Researcher: The target is an HPt domain-containing protein from Spirosomataceae, possibly a single domain of it: MFEFNAHLDADYINEIYGGDLSIVQIMFNSFLEESIPVWNEIQDQINQKNFNEVGRLAHQIKPSFSMVGLTFLHPKMQAFESYAKANPEAGELNKLYQQIAVDVNHAKLVIEEDLKRMEDYL

The starting binder is a nanobody of 118 residues: QWQLVESGGGLVQAGGSLRLSCTASGFTGGIPLMGWYRQTAGNEREWVAFILSGGSLYYADSVKGRFTISRDNAKNTVYLQMNSLKPEDTAVYYCAALADNGGPRLHWGQGTPVTVSS

Modelled complex:
Amino acid sequence: MFEFNAHLDADYINEIYGGDLSIVQIMFNSFLEESIPVWNEIQDQINQKNFNEVGRLAHQIKPSFSMVGLTFLHPKMQAFESYAKANPEAGELNKLYQQIAVDVNHAKLVIEEDLKRMEDYL
Amino acid sequence: QWQLVESGGGLVQAGGSLRLSCTASGFTGGIPLMGWYRQTAGNEREWVAFILSGGSLYYADSVKGRFTISRDNAKNTVYLQMNSLKPEDTAVYYCAALADNGGPRLHWGQGTPVTVSS
Repeated sequence: MFEFNAHLDADYINEIYGGDLSIVQIMFNSFLEESIPVWNEIQDQINQKNFNEVGRLAHQIKPSFSMVGLTFLHPKMQAFESYAKANPEAGELNKLYQQIAVDVNHAKLVIEEDLKRMEDYL
Repeated sequence: QWQLVESGGGLVQAGGSLRLSCTASGFTGGIPLMGWYRQTAGNEREWVAFILSGGSLYYADSVKGRFTISRDNAKNTVYLQMNSLKPEDTAVYYCAALADNGGPRLHWGQGTPVTVSS
């Protein structure tokens, strides 16, 4: 049985995908190639003070974390989204983004490692 | 409330073509992934092709070059064009959607049988 990194919510991943590692590989790859660029764009929009766009992108990306087993990030993104939509202070919004970014950067490495491990396992 | 409605299965001779379609309705959120699985008698269900809402396509090696998946996001409909069919493509084909209905989850249609005769 393939064992996901302990940083990922394996029970939730298995619940979503029914234990099919082929679809998990597809979704992990999509996270790295499609979701991470959206996350990075949020920083650019904060820097440009486009807070409506920050809120929209945060809403868009929020489910992507859960879909790869980063369930602890969903409430953090919900709080971030809510603040972005409530007339935020730019400096404080950036501070919240940077706090979450620590978790996202670690998660990228975990997802990359488990993707390689799934390829060897299959 | 949600539905995945499949159509297009049937009996076809080897070398022939079929087009499957599946329409999703009743989901409260977006549908980031749609696609197809198939199951042959005595075997586990296997994935065939997936298409993401952003347009990325994925095919199993056994169908690559013969099958084409496409998606109409406005209709929440996915299509599988199956060309150069072989007897080993005989299976029940299941529509699948990764969609939010109380949390993200893979959802399955009832299946549509495809029989490819020699």

Where do they meet?

Modeller: The structures are computed, and every effect on binding comes from a calculated interface score rather than a measurement. Numbering runs sequentially along each chain, without an antibody scheme.

The site is mostly helical, with a hydrophobic centre. Binder Leu33 in CDR1 and Phe50 in CDR2 lie against target Ile23, while binder Trp47, Phe50 and Tyr58 gather around target Ile26. Binder Pro32 meets target Met67. In CDR3, Leu98, Pro104 and Leu106 together cover target Tyr12, Ile16, Tyr17, Ile23 and Met67. Polar links join binder Tyr37, Ser56 and Arg105 to target Asp20, Glu34 and Glu15, respectively.

Researcher: Call the best design so far the parent sequence. What does Pro104Leu + Leu106Phe do to it?

Modeller: The modelled interface deteriorates. In the parent sequence, Pro104 sits against target Tyr12, Ile16 and Met67, while Leu106 contacts target Ile23 and forms a backbone-to-backbone hydrogen bond with target Ile16. The variant cannot be placed reliably, so its contacts are unknown. The added bulk may crowd CDR3, but neither replacement can be singled out.

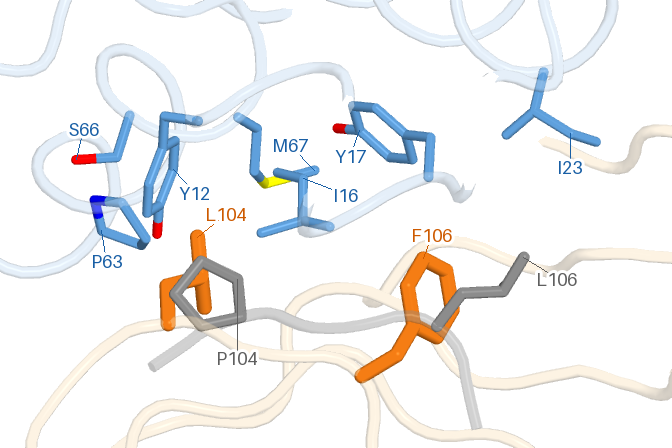
Pro104Leu + Leu106Phe near target Tyr12, Ile16, Ile23 and Met67, with old side chains gray, new ones orange and target residues blue. These views use one predicted model apiece and draw its polar contacts as dashes; the text counts only contacts that most of the models share.

Researcher: How does Arg105His fare?

Modeller: It scores below the parent sequence. Arginine lies along target Glu15 and forms a salt bridge with it, whereas histidine only grazes target Ile16. Being shorter and mostly uncharged, histidine probably cannot supply the same attraction.

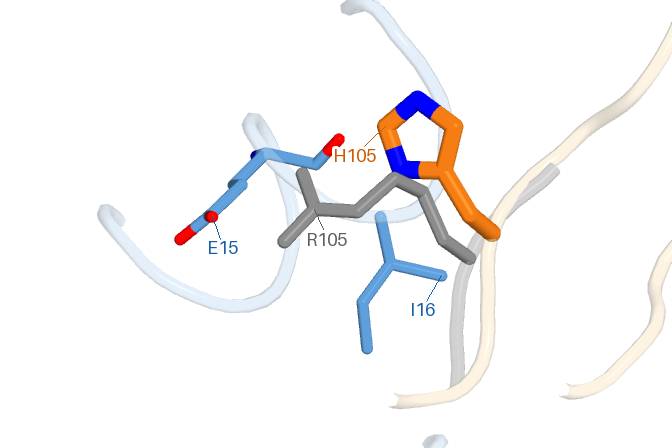
Arg105His beside target Glu15 and Ile16.

Researcher: And Gly54Ser + Pro104Ile?

Modeller: The modelled interface improves, and both replacements enter the parent sequence. Gly54 in CDR2 has no stable contact, but serine's hydroxyl hydrogen bonds to target Glu34. Ile104 keeps proline's contact with target Met67 while giving up Tyr12 and Ile16. The new hydrogen bond is a plausible contributor, though this step does not separate the two effects.

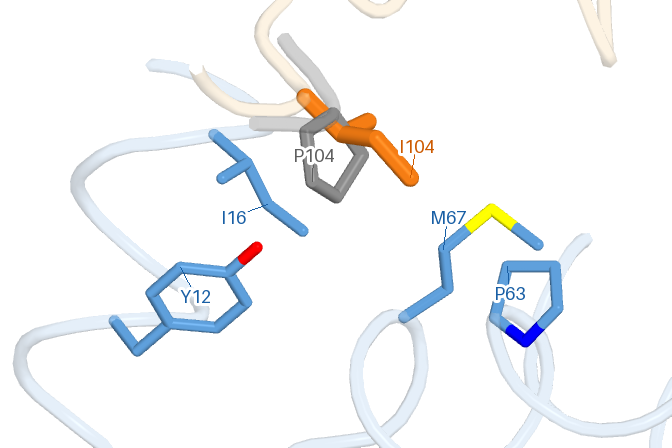
Pro104Ile with target Tyr12, Ile16, Pro63 and Met67.

Researcher: What comes of Leu98Val + Leu106Thr?

Modeller: Predicted affinity is lower. In the updated parent sequence, Leu98 reaches target Tyr17 and Met27; valine meets Ile16 and Met67 instead. Thr106 hydrogen bonds to the backbone of target Ile16 but lacks leucine's contact with target Ile23. Elsewhere, binder Leu33, Trp47 and Leu52 gain hydrophobic contacts, yet binder Tyr37 loses its bond to target Asp20. The shorter side chains may make the nanobody settle differently.

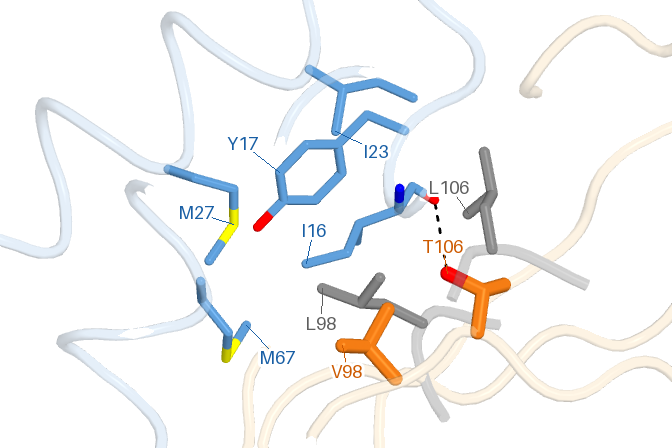
Leu98Val + Leu106Thr among target Ile16, Tyr17, Ile23, Met27 and Met67.

Researcher: What about Leu52Thr + Arg105Tyr?

Modeller: That pair is inferior by the score. Leu52 in CDR2 only brushes target Met27, Ser30 and Glu34, while threonine hydrogen bonds to Glu34. Arg105 now rests against target Ile16; tyrosine keeps that contact and bonds to target Glu15. Binder Leu33 and Tyr37 also gain contacts, so the contacts do not explain the decline.

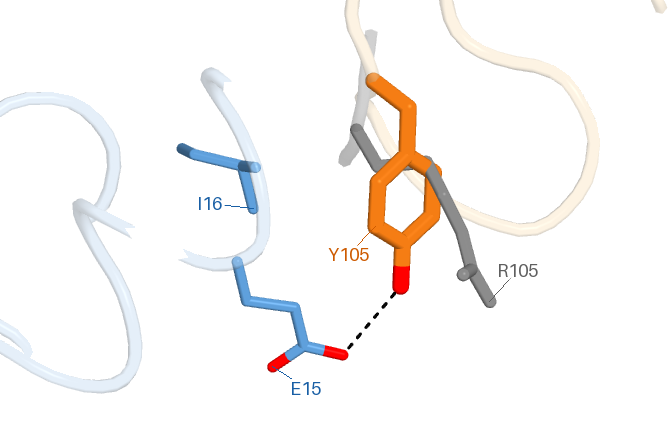
Arg105Tyr next to target Glu15 and Ile16.

Researcher: How does Tyr58Phe compare?

Modeller: It scores below the parent sequence. Either ring at this CDR2 position lies against target Ile26. The only chemical difference is the hydroxyl, which suggests that it is useful here, although the contacts in this comparison do not show why.

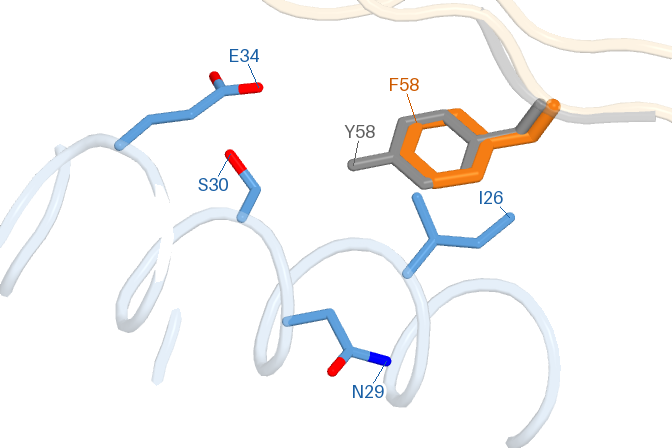
Tyr58Phe with target Ile26, Asn29, Ser30 and Glu34.

Researcher: What does Leu98Met do?

Modeller: The modelled interface deteriorates sharply. Methionine retains target Tyr17 but exchanges target Met27 for Ile16. Both side chains are hydrophobic, so shape is the likelier issue: branched leucine may fill this space better than a flexible, unbranched chain.

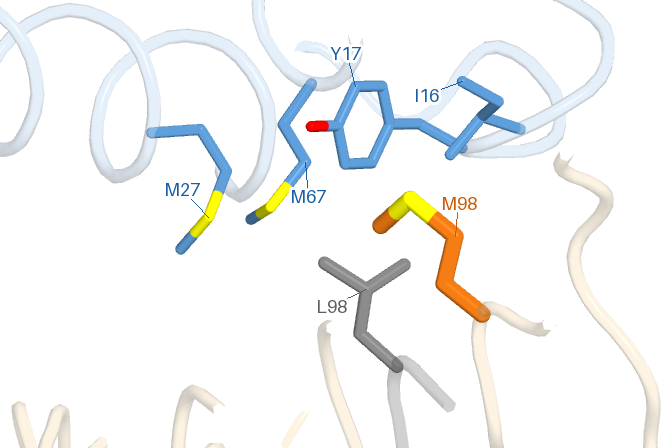
Leu98Met amid target Ile16, Tyr17, Met27 and Met67.

Researcher: And Pro32Glu + Leu33Ile, in CDR1?

Modeller: Predicted affinity is much lower. Glu32 still meets target Met67, and Ile33 keeps target Ile23 while adding Met27. Binder Leu98, however, loses its own contact with target Met27. A charge against a nonpolar surface could be costly, as could disturbing Leu98, and this step cannot distinguish them.

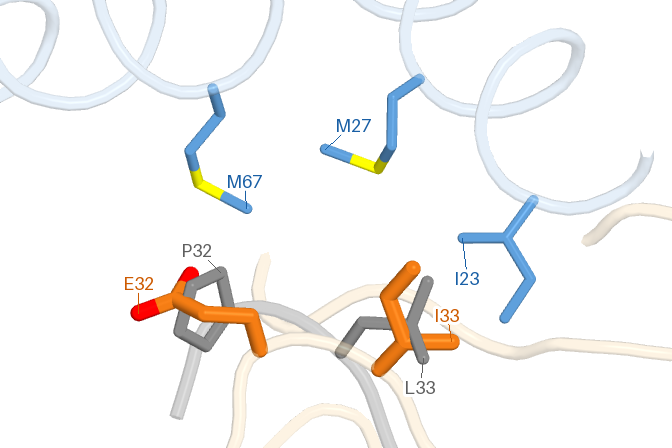
Pro32Glu + Leu33Ile facing target Ile23, Met27 and Met67.

Researcher: What happens with Pro32Glu + Leu98Tyr?

Modeller: It is predicted to be severely damaging. Pro32 normally covers target Met67, and Leu98 target Tyr17 and Met27, but no dependable arrangement emerges for the variant. The charge, the larger ring or both may be incompatible with this hydrophobic patch.

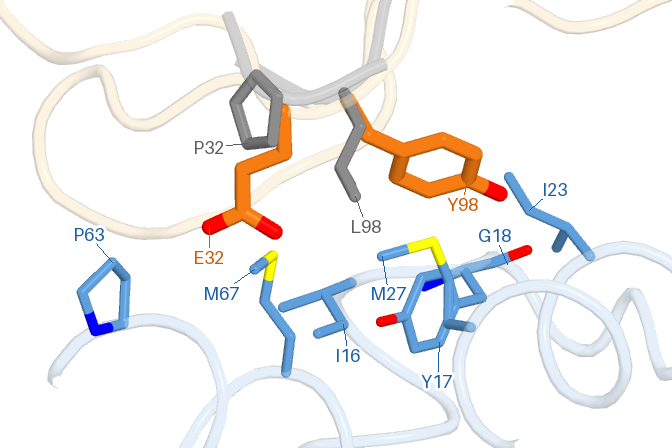
Pro32Glu + Leu98Tyr laid onto the earlier design's pose, near target Tyr17, Met27 and Met67.

Researcher: How about Leu33Val + Arg105Trp?

Modeller: The variant scores far below the parent sequence. Valine loses leucine's contact with target Ile23 and only skims Met67. Tryptophan lies against target Tyr12 and Glu15 instead of Ile16. The backbone bond between binder Leu106 and target Ile16 disappears, as does the packing of binder Tyr37 and Trp47 against target Asp20 and Ser22. Such scattered losses suggest that the whole binder shifts.

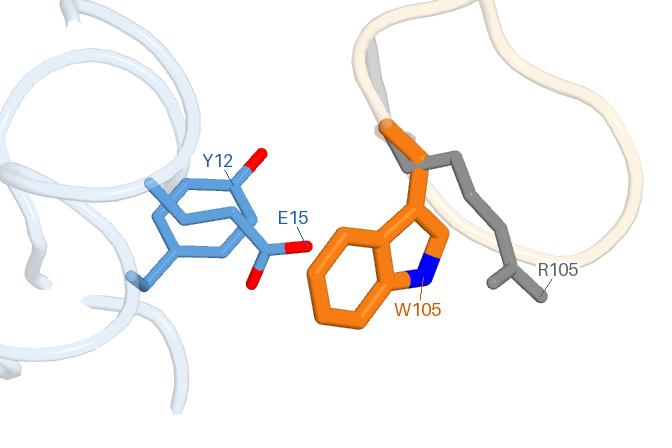
Arg105Trp by target Tyr12 and Glu15, with the old binder laid onto the new pose.

Researcher: What is the effect of Phe50Ile?

Modeller: The modelled interface deteriorates. Isoleucine still touches target Ile23 and Ile26, but binder Trp47, Leu98 and Ile104 lose their packing against target Ser22, Met27 and Met67, respectively. The broad aromatic ring may help seat the rest of the binding face.

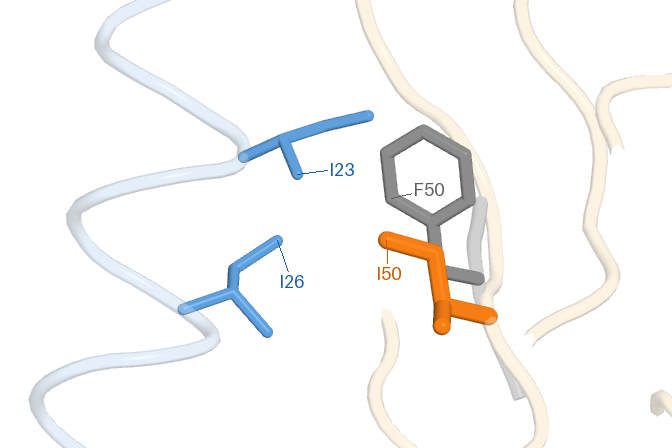
Phe50Ile against target Ile23 and Ile26.

Researcher: And Asp100Glu?

Modeller: It is inferior by the score. Neither acidic side chain at this CDR3 position makes a lasting contact with the target, so the contacts offer no explanation.

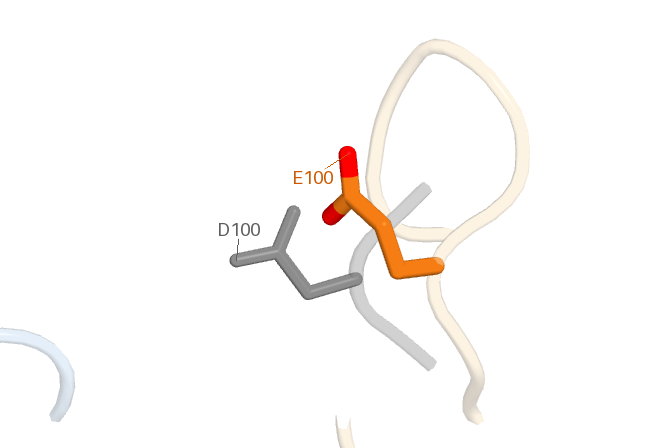
Asp100Glu, with no target residue close enough to be drawn.

Researcher: Where does Phe50Asn stand?

Modeller: Its predicted affinity is lower. Phenylalanine spans target Ile23 and Ile26, whereas asparagine reaches only Ile26. A small polar amide is presumably a poor cover for these side chains. Since isoleucine also falls short, size and shape seem to matter alongside hydrophobicity.

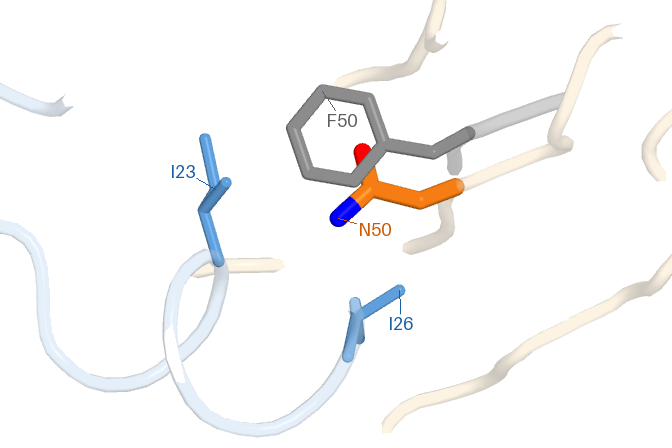
Phe50Asn beside target Ile23 and Ile26.

Researcher: What follows from Leu106Tyr?

Modeller: The modelled interface deteriorates greatly. Tyrosine lies against target Ile16 and Tyr17, without leucine's backbone bond to Ile16 or its contact with Ile23. Binder Ile104 gains a backbone hydrogen bond to target Tyr12, among other new contacts, but binder Tyr37 loses target Asp20. Accommodating the ring may pull the framework away from its partners.

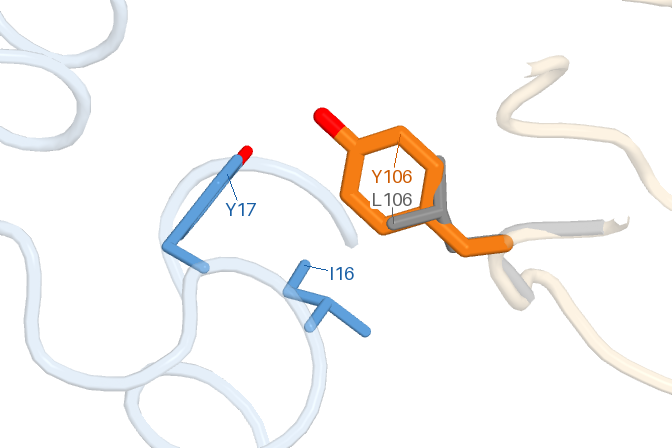
Leu106Tyr near target Ile16 and Tyr17, with the old binder laid onto the new pose.

Researcher: How does Leu33Phe do?

Modeller: It is far inferior by the score. Phenylalanine keeps target Ile23 and adds Met27, so no lost contact accounts for the drop. One possibility is that the ring crowds the space around target Met27, which binder Leu98 already occupies.

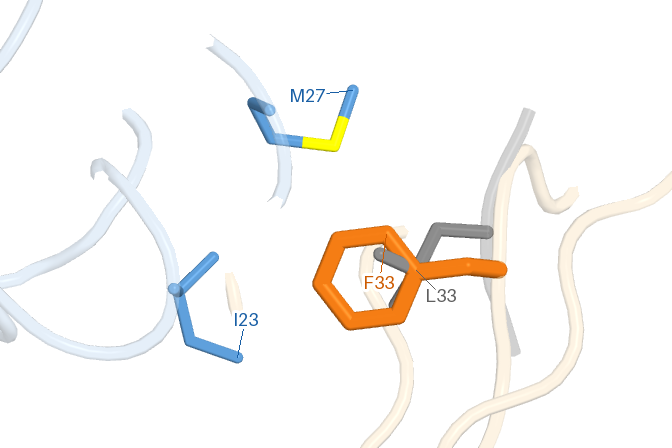
Leu33Phe with target Ile23 and Met27.

Researcher: And Leu98Asp + Leu106Asp?

Modeller: Predicted affinity is far lower. The leucines cover target Tyr17, Met27 and Ile23, with Leu106 also bonding to the backbone of target Ile16. The variant's placement is too uncertain to assign contacts. Burying carboxylates on that surface would probably strip them of water with little compensation.

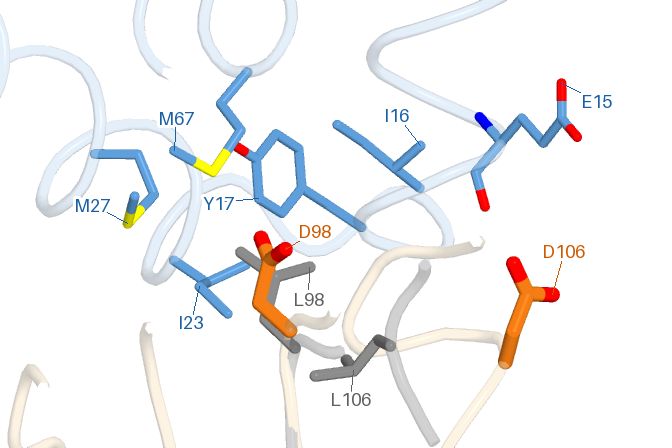
Leu98Asp + Leu106Asp laid onto the earlier design's pose, near target Ile16, Tyr17, Ile23 and Met27.

Researcher: What does Pro32Trp do?

Modeller: It is predicted to be advantageous and joins the parent sequence. Proline contacts only target Met67, while tryptophan extends across both Met67 and Pro63. This replacement stands alone, so the gain belongs to it, probably because the broad indole ring buries more nonpolar surface.

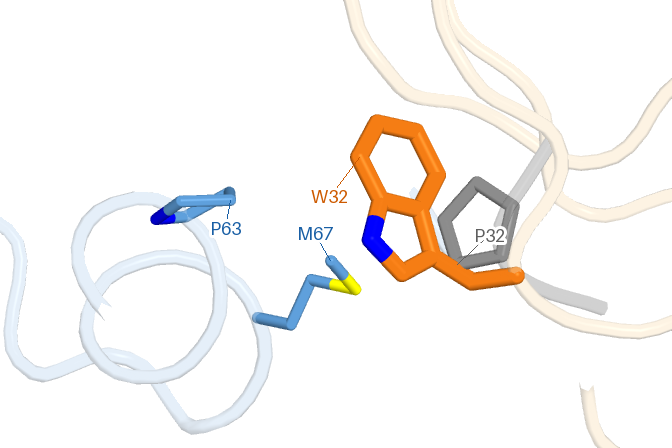
Pro32Trp alongside target Pro63 and Met67.

Researcher: What about Ser54Gly + Ile104Leu?

Modeller: It scores below the parent sequence and is not kept. Glycine gives up serine's hydrogen bond to target Glu34. Leu104 retains target Met67 and adds Ile16, and binder Leu98 also gains target Met67. The result fits a useful role for Ser54, but position 104 again changes with it, so the cause remains open.

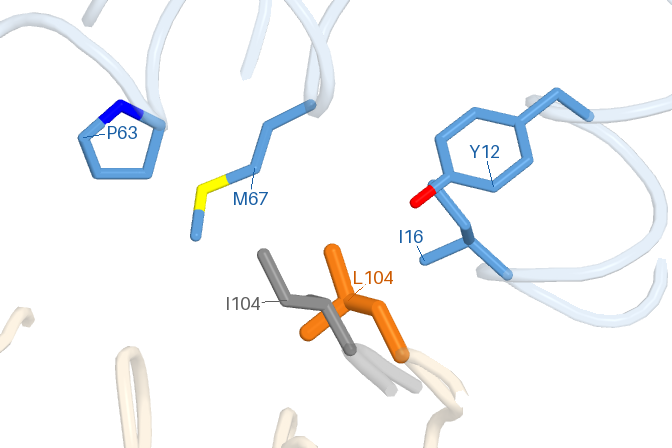
Ile104Leu with target Tyr12, Ile16, Pro63 and Met67.

Researcher: Which design ranks highest overall?

Modeller: The one carrying Pro32Trp + Gly54Ser + Pro104Ile. It scores far above the start, and its interface is predicted with moderate confidence. Its sequence is: QWQLVESGGGLVQAGGSLRLSCTASGFTGGIWLMGWYRQTAGNEREWVAFILSSGSLYYADSVKGRFTISRDNAKNTVYLQMNSLKPEDTAVYYCAALADNGGIRLHWGQGTPVTVSS

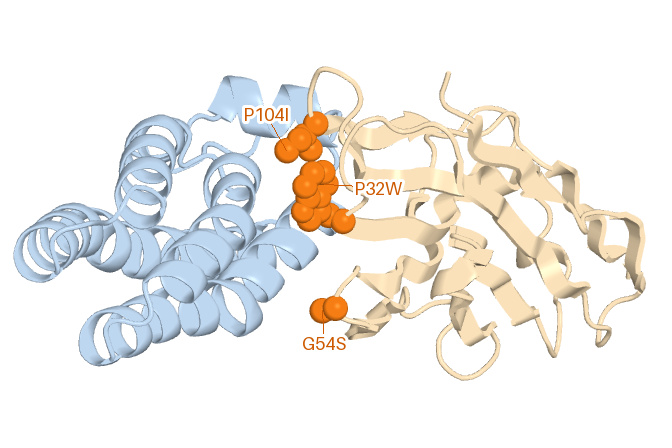
The whole final complex, with the target pale blue, the binder pale orange and the side chains that differ from the start as orange spheres.

Researcher: What does this target want from a binder?

Modeller: The predictions favor closely fitted hydrophobic side chains at the centre: binder Leu33 on target Ile23, Phe50 across target Ile23 and Ile26, and Leu98 against target Tyr17 and Met27. They also favor leucine at binder position 106, touching target Ile23 while its backbone bonds to target Ile16. There is room for a large aromatic at binder position 32, over target Pro63 and Met67, with binder Ile104 also meeting that methionine.

Around this centre, the preferred design supplies polar partners. Binder Ser54 and Ser56 bond to target Glu34, framework residues Tyr37 and Trp47 to target Asp20 and Ser22, and binder Tyr58 to target Asn29. Binder Arg105 forms a salt bridge with target Glu15.

The predictions argue against acidic residues facing the hydrophobic patch, aromatic rings in place of the binder's central leucines, and smaller substitutes for Phe50. Even conservative replacements at binder positions 58, 98 and 100 lower predicted affinity, and extra contacts alone are no assurance of a better score.